User: Which surface does this antibody Fv cover on its target, a plasmid stabilization protein from Hyphomicrobiales?

Target: MTKAIVYSSRAREDVLDIWYWIAKNSGLSTADKIIEQIENRISRLADHPEMGPARPDIAETARMLVVERWLVLYATDGDAVRVVRVVDGVVDLRRVGWDV

Starting design: VH: QVQLVESGGGVVRPGRSLRLSCAASGFTFSKFEMNWVRQAPGKGLEWVAYINTDGNEKYYRDSVKGRFTISRDDSKNTLYLQMNSLRTEDTAVYYCARGRLPHRYYEDDEDDGVVWGLGTTVTVSS VL: DIVMTQSPLSLSVTPGEPASISCRSSQSLQVLFGYNILDWYLQKPGHSPQLLIYLASNRDSGVPDRFSGSGSGTEYTLKISRVEAEDVGVYYCMQDLQVPWTFGQGTKLEIK

In silico complex, binder last:
Amino acid sequence: MTKAIVYSSRAREDVLDIWYWIAKNSGLSTADKIIEQIENRISRLADHPEMGPARPDIAETARMLVVERWLVLYATDGDAVRVVRVVDGVVDLRRVGWDV
Amino acid sequence: QVQLVESGGGVVRPGRSLRLSCAASGFTFSKFEMNWVRQAPGKGLEWVAYINTDGNEKYYRDSVKGRFTISRDDSKNTLYLQMNSLRTEDTAVYYCARGRLPHRYYEDDEDDGVVWGLGTTVTVSS
Amino acid sequence: DIVMTQSPLSLSVTPGEPASISCRSSQSLQVLFGYNILDWYLQKPGHSPQLLIYLASNRDSGVPDRFSGSGSGTEYTLKISRVEAEDVGVYYCMQDLQVPWTFGQGTKLEIK
């Protein structure tokens, strides 16, 4: 069963900030390509919401998908995969806001 | 709390030099790209120069290229503009401005909006 | 460079009445998720510019809700629902999509 992919507003901001940083350091074309790669990997969660390992240490329903150097924190609820955060792999996940 | 304070402006004759400084406080200076923007009397805002976080990429408006040099000293939280061979058309209030981003990692990371300094006046006249 | 064009360049408004300022860019400022990399600034008389609206529609902290931004692509609007005396100054749009920053010409708002 294919689920809808929904980005939280914080996850959208995360992705915008990643794009912006890459665009300023490596150019608009490179930024677009990298974001497309991230979005393509996330889109696979629609058919395979369990691809990322469970992360109950972050939150009971949390899962994590690794995309290059970025971490995609997400959960599933009913008909949707909710992308909660997209963060650099160097961050301390215990300090990253999850819910709300 | 976030604050940018420019200094080093003054009245000089054409052909002379000035060095502007911009002291930053209330944020992690090394994380931000910085810009100089100027405003001639009665005119609009005009971008002058840009420097990235590492200090290894610098850009200038064409009319100042070769005469002005932007630099930064992250250990002193200070941005500079060295202005050589000044012309009357360089007369303006000069603002330093903090670029938007970097992204915050955590809830309490720094505000990422553009911040403007107070401005310093440069007058180039005979 | 991305050229930013504001209109009107001046307006005179009776206190309590609405005001609207337009900004047009020479190329799209829209990026992923429909974000638009466009800021609005107010420069009050004798002061440096201050941020009002970022990403076309988001108010900066402490900006009254009578200010709103809208638009996408190449056309943007700043609206003030009820102009107050403290709103006097020059309004600028600015693109932050690419270096160099470029600004509209400014719109001087006066109370009449």

Reply: It covers a largely helical face running from R10 to K24, plus a patch from D88 to V96. Its heavy chain (HC) reaches both, while its light chain (LC) gathers around the target's hydrophobic V15, L16 and W19. Numbering is sequential along each chain, not by an antibody scheme. All structures and outcomes here are computed rather than measured, so every effect on binding is a prediction.

User: What does HC Y106→V / LC F33→L / LC D96→W do?

Reply: Predicted affinity falls, so the start remains the working design. Originally, HC Y106 lies against target V91, D92, R95 and V96, LC F33 meets target Y7, R12 and V15, and LC D96 makes polar bonds to target Y20 and K24. The variant cannot be placed reliably, so lost rings and lost charge are only possible causes.

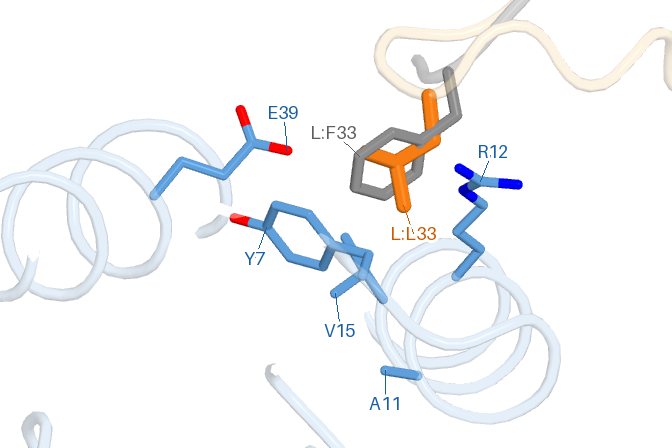
LC F33→L, with the old side chain gray, the new one orange, and target residues including Y7, R12 and V15 blue. Each close-up shows one of several predicted models, with close polar atoms joined by dashes; only those that persist from model to model count as bonds in the text.

User: How about HC Y106→K / LC V31→P?

Reply: That pair is inferior by the score. The binder shifts, and the lysine trades the patch around target V91 for a salt bridge with target D17. The proline keeps valine's contact with target W19, but HC E107 loses its salt bridge to target R10. The new charge pair apparently cannot repay the losses.

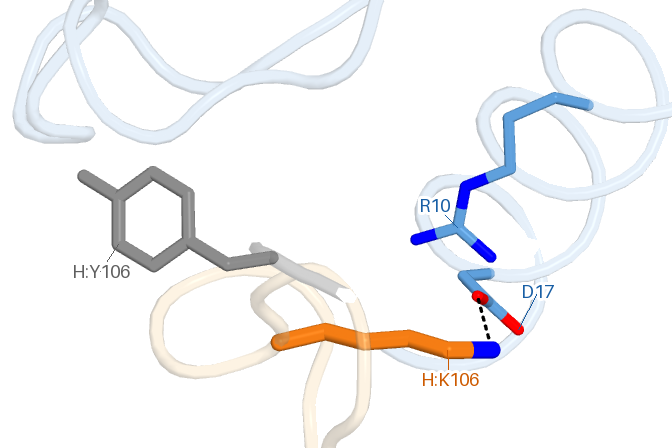
HC Y106→K near target R10 and D17, with the old binder laid onto the new pose.

User: And HC R100→Y / HC Y106→R / LC Y35→W?

Reply: This is predicted to be very damaging. In the working design, HC R100 rests on target Y20 and LC Y35 on target R12 and L16, while HC Y106 hydrogen-bonds to the backbone of target D92. With no trustworthy pose for the variant, the blame cannot be divided.

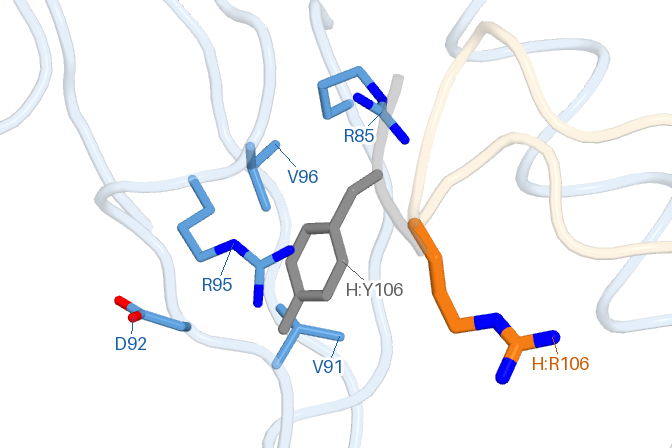
HC Y106→R laid onto the earlier pose, beside target V91, D92, R95 and V96.

User: What happens with LC F33→M / LC L97→F?

Reply: Predicted affinity falls steeply. A flexible chain replaces the ring beside target Y7, R12 and V15, and a ring replaces the leucine against target W19. Both stay hydrophobic, so shape may matter, although the new contacts are uncertain.

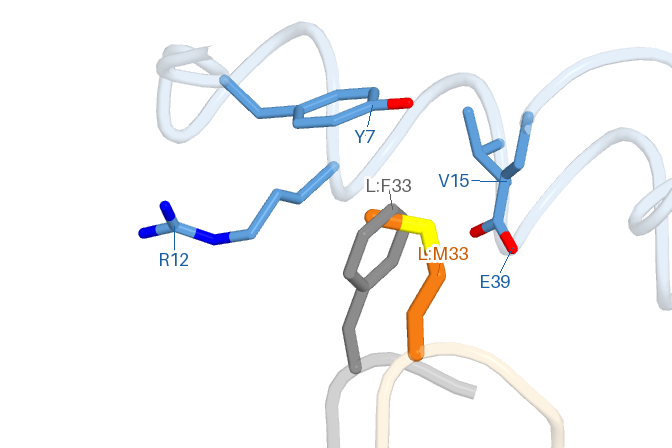
LC F33→M with target Y7, R12, V15 and E39.

User: What about HC R100→K / HC H103→F?

Reply: The pair is predicted to be tolerated, with no gain, and is not kept. The lysine gives up arginine's contact with target Y20, while the phenylalanine extends histidine's contact with target D17 to I18 and W21. HC R104 gains a salt bridge to target E13, but HC E107 and LC D96 lose theirs. These changes may cancel.

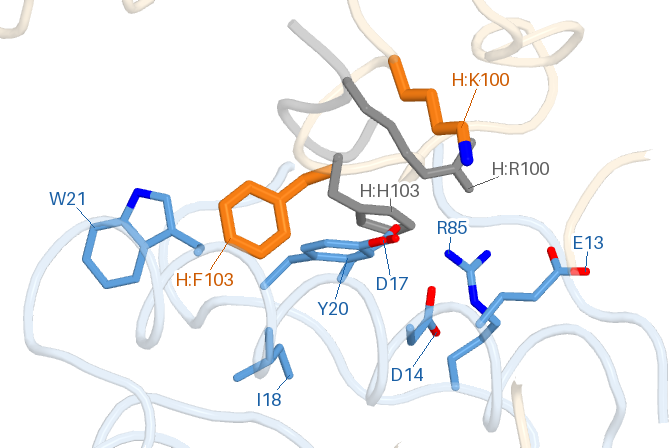
HC H103→F / HC R100→K with target residues including D17, I18, Y20 and W21.

User: How does HC H103→R / HC E107→N / LC Y35→E fare?

Reply: By the model, it is far less likely to bind. The edits replace the histidine on target D17, neutralize the partner of target R10, and put an acid where a ring covered target R12 and L16. Any could contribute, and no dependable pose emerges.

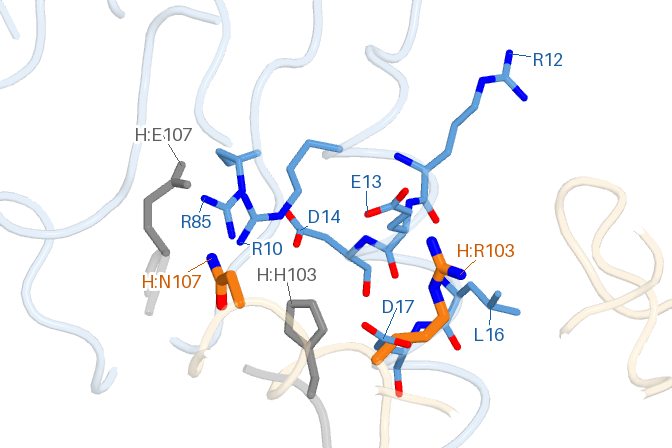
HC H103→R / HC E107→N laid onto the earlier pose, near target R10, E13 and D17.

User: And HC R104→K / HC Y106→F?

Reply: These edits are predicted to be harmful. The original arginine only grazes target R10 and E13, whereas the tyrosine bonds to the backbone of target D92. Phenylalanine's missing hydroxyl is a plausible cause, but that edit is not isolated and the variant's placement is unclear.

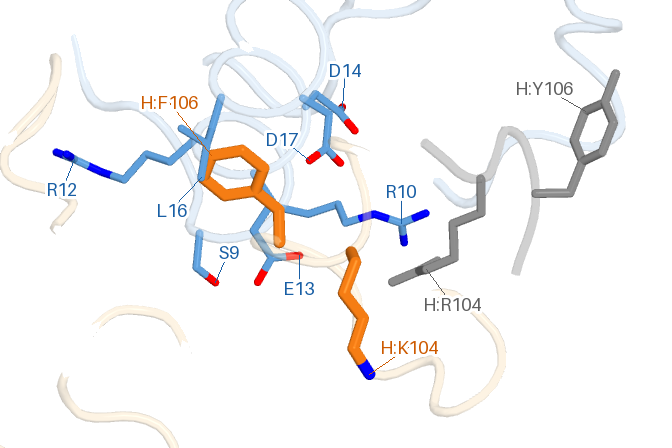
HC Y106→F / HC R104→K laid onto the earlier pose, near target R10, E13 and D17.

User: What comes of HC R100→F / HC L101→I / LC F33→Y?

Reply: Predicted affinity is about level, so the start stays. HC F100 keeps the contact with target Y20, and HC I101 loses a faint one with target D17. LC Y33 gains a hydrogen bond to target E39 but leaves target Y7, in what looks like an even trade overall.

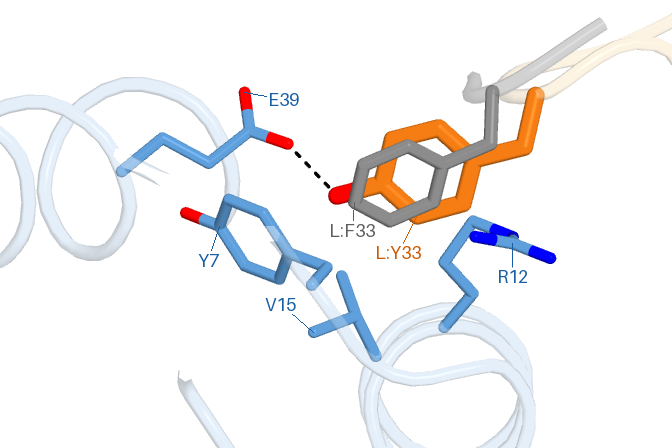
LC F33→Y among target Y7, R12, V15 and E39.

User: What about HC Y106→N / LC Y35→Q?

Reply: It is far inferior by the score. Amides replace the tyrosines that cover the target's V91 patch and its R12 and L16. They can hydrogen-bond but lack a broad ring face, which may explain the drop, though the model settles on no clear arrangement.

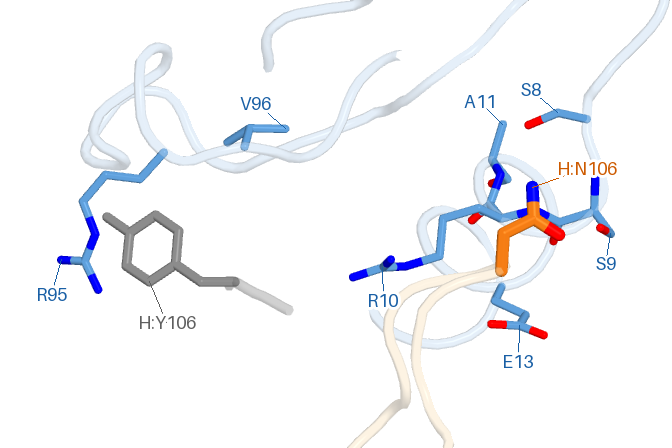
HC Y106→N laid onto the earlier pose, near target R10, R95 and V96.

User: And HC R104→G / LC L32→R?

Reply: Binding becomes less likely, by the model. LC L32 sits against target V15 and W19, a greasy spot that probably suits a charge poorly. Glycine may also loosen the HC loop near target R10 and E13. No reliable pose supports either explanation.

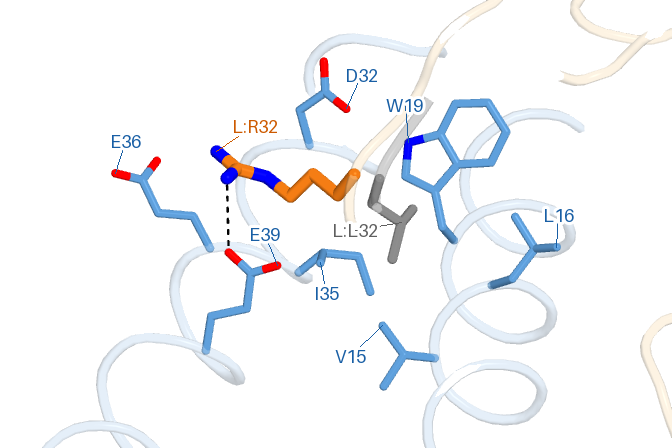
LC L32→R with target residues including V15, L16 and W19.

User: What does HC E57→V / HC H103→R do?

Reply: Predicted affinity rises sharply, and this becomes the working design. The glutamate had no stable contact, while the valine brushes target K24 and N25, and nearby HC Y59 gains a hydrogen bond to the K24 backbone. HC residue 103 moves from target D17 to W21, despite the like charge of target R69 nearby. Better seating on this end of the helix may be responsible, but neither edit can be credited alone.

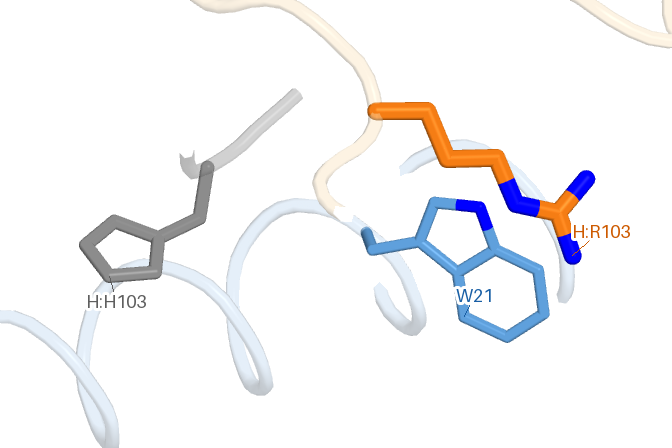
HC H103→R beside target W21, with the old binder laid onto the new pose.

User: From there, how does HC V57→A / LC L55→I fare?

Reply: It is predicted to be very harmful and is dropped. The alanine loses touch with target K24 and N25, and the isoleucine only skims target L16, where leucine fitted closely. The binder shifts, and HC Y50 and HC Y59 lose interactions with target K24. Small changes of shape seem able to unseat neighbors.

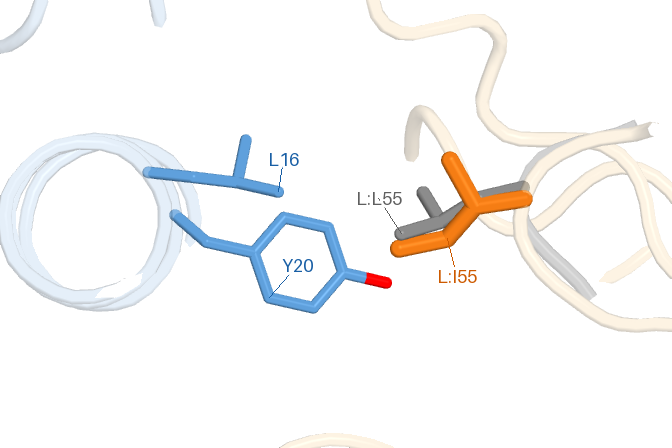
LC L55→I with target L16 and Y20.

User: And HC P102→L / HC R103→H / LC L97→Y?

Reply: This round is superior by the score, and all its edits carry forward. HC L102 reaches target Y20, where proline had no steady partner. The restored histidine stays on target W21 and hydrogen-bonds to it, without arginine's charge near target R69. LC Y97 keeps target W19 and adds L28. Wider hydrophobic coverage and less repulsion could both contribute.

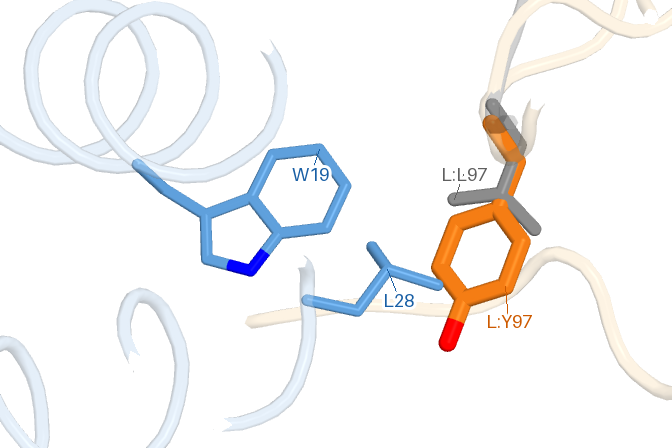
LC L97→Y beside target W19 and L28.

User: What about HC H103→I / LC L32→F?

Reply: The pair is predicted to be advantageous and joins the working design. Isoleucine remains against target W21 without the hydrogen bond. Phenylalanine retains leucine's contacts with target V15, L16 and W19 and also reaches I35. It may fill that hydrophobic patch better, though its share of the gain is unknown.

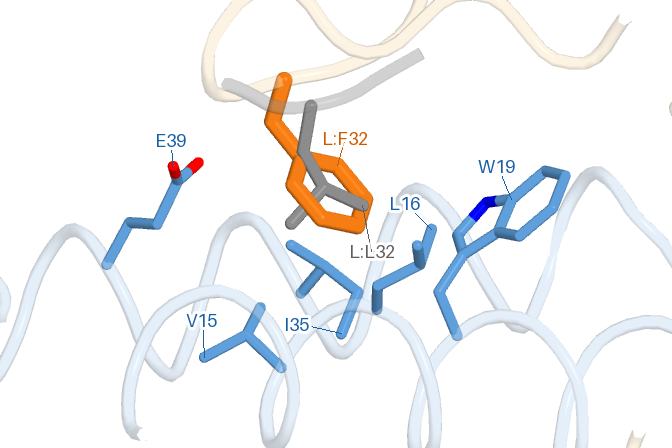
LC L32→F among target V15, L16, W19, I35 and E39.

User: What happens with LC G34→D / LC Y97→L / LC W101→Y?

Reply: Predicted affinity falls, so the working design stands. The aspartate, like the glycine, finds no lasting partner. Leucine keeps target W19 but loses L28, while LC Y101 stays on target K24 and adds a hydrogen bond. Uncovering L28 is a plausible cost, but the other edits may matter too.

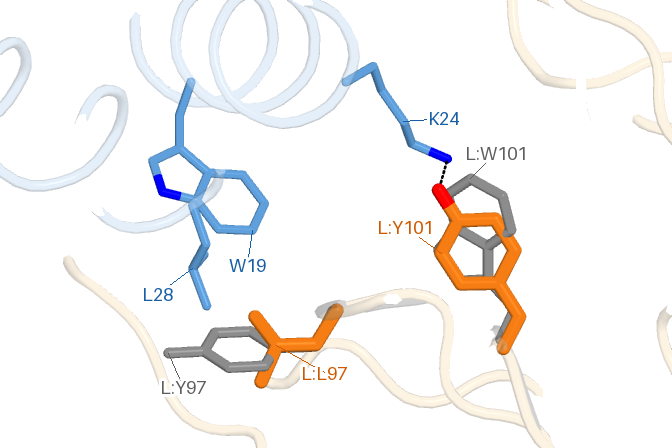
LC Y97→L / LC W101→Y with target W19, K24 and L28.

User: And HC L101→I / LC D96→F?

Reply: They are predicted to be harmless but bring no gain, and are not kept. Neither side chain at HC 101 steadily engages the target. LC D96 now only grazes target Y20; phenylalanine lies against it and adds a backbone hydrogen bond, but LC I37 loses its own contact there, perhaps offsetting that.

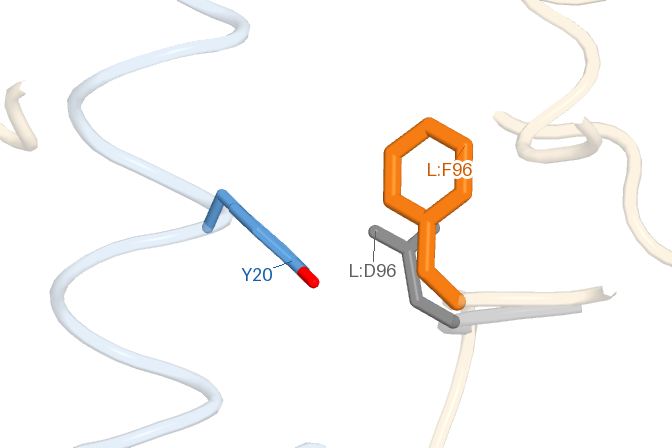
LC D96→F beside target Y20.

User: How about LC I37→L / LC N58→R?

Reply: The score is about the same, leaving the working design unchanged. Leucine covers target W19 and Y20 as isoleucine does, and arginine gives an idle position a salt bridge to target E13. Further contacts appear with target Y20 and K24, so the contacts do not explain the flat result.

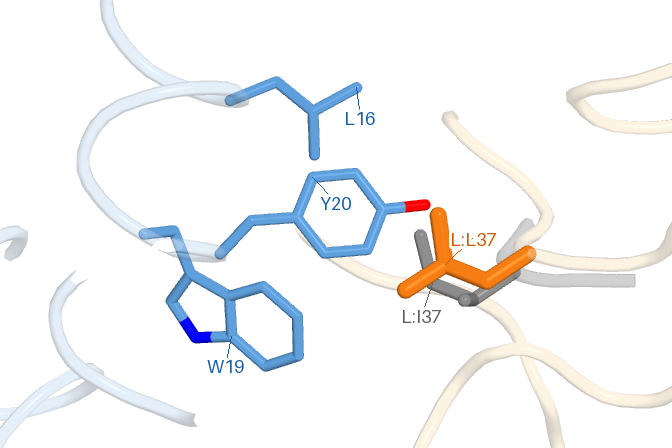
LC I37→L with target L16, W19 and Y20.

User: What does HC Y59→D / LC Y35→D do?

Reply: By the model, this variant is much less likely to bind, and it is set aside. HC D59 loses tyrosine's packing and hydrogen bond with target K24. LC D35 leaves target R12 and scarcely reaches L16, and LC W101 also comes off target K24. Short acids probably cannot supply the rings' reach and surface, even near positive residues.

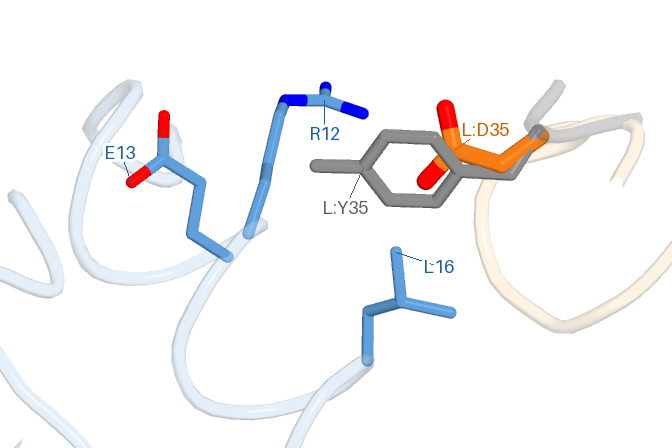
LC Y35→D near target R12, E13 and L16.

User: Which design ranks best overall?

Reply: The best is this one: VH: QVQLVESGGGVVRPGRSLRLSCAASGFTFSKFEMNWVRQAPGKGLEWVAYINTDGNVKYYRDSVKGRFTISRDDSKNTLYLQMNSLRTEDTAVYYCARGRLLIRYYEDDEDDGVVWGLGTTVTVSS VL: DIVMTQSPLSLSVTPGEPASISCRSSQSLQVFFGYNILDWYLQKPGHSPQLLIYLASNRDSGVPDRFSGSGSGTEYTLKISRVEAEDVGVYYCMQDYQVPWTFGQGTKLEIK

It carries HC E57→V / HC P102→L / HC H103→I / LC L32→F / LC L97→Y. It is far superior to the start by the score, and its interface is confidently predicted.

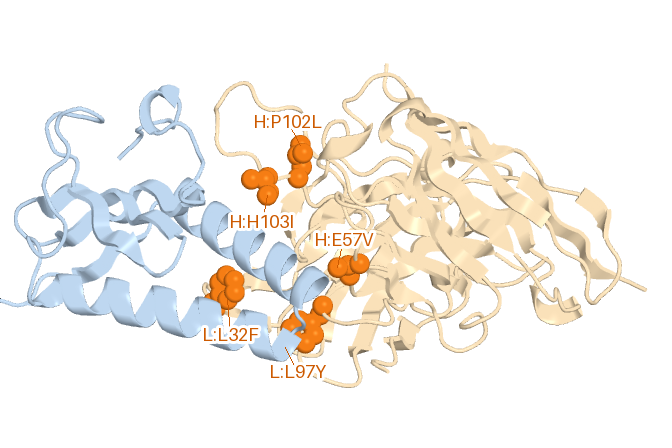
The whole final complex, with the target pale blue, the binder pale orange, and side chains that differ from the start as orange spheres.

User: What does this target want from a binder?

Reply: The predictions favor aromatic and hydrophobic cover along the helix: LC F32, F33 and Y35 over target R12, V15 and L16, LC Y97 across target W19 and L28, and HC I103 on target W21. Around target K24 they favor the acid HC E33 with the rings of HC Y50, HC Y59 and LC W101, and HC V57 beside target N25. HC Y105 and Y106 cover the target's V91 patch and bond to its backbone, while the acids HC E107 and D108 pair with target R10 and R95.

Because the edits come in groups, advice on single positions is an inference. Still, every round that replaces HC Y106 or LC Y35 ranks lower. The predictions also argue against putting charges on hydrophobic patches, swapping contact rings for short polar side chains, and assuming that an added salt bridge will help.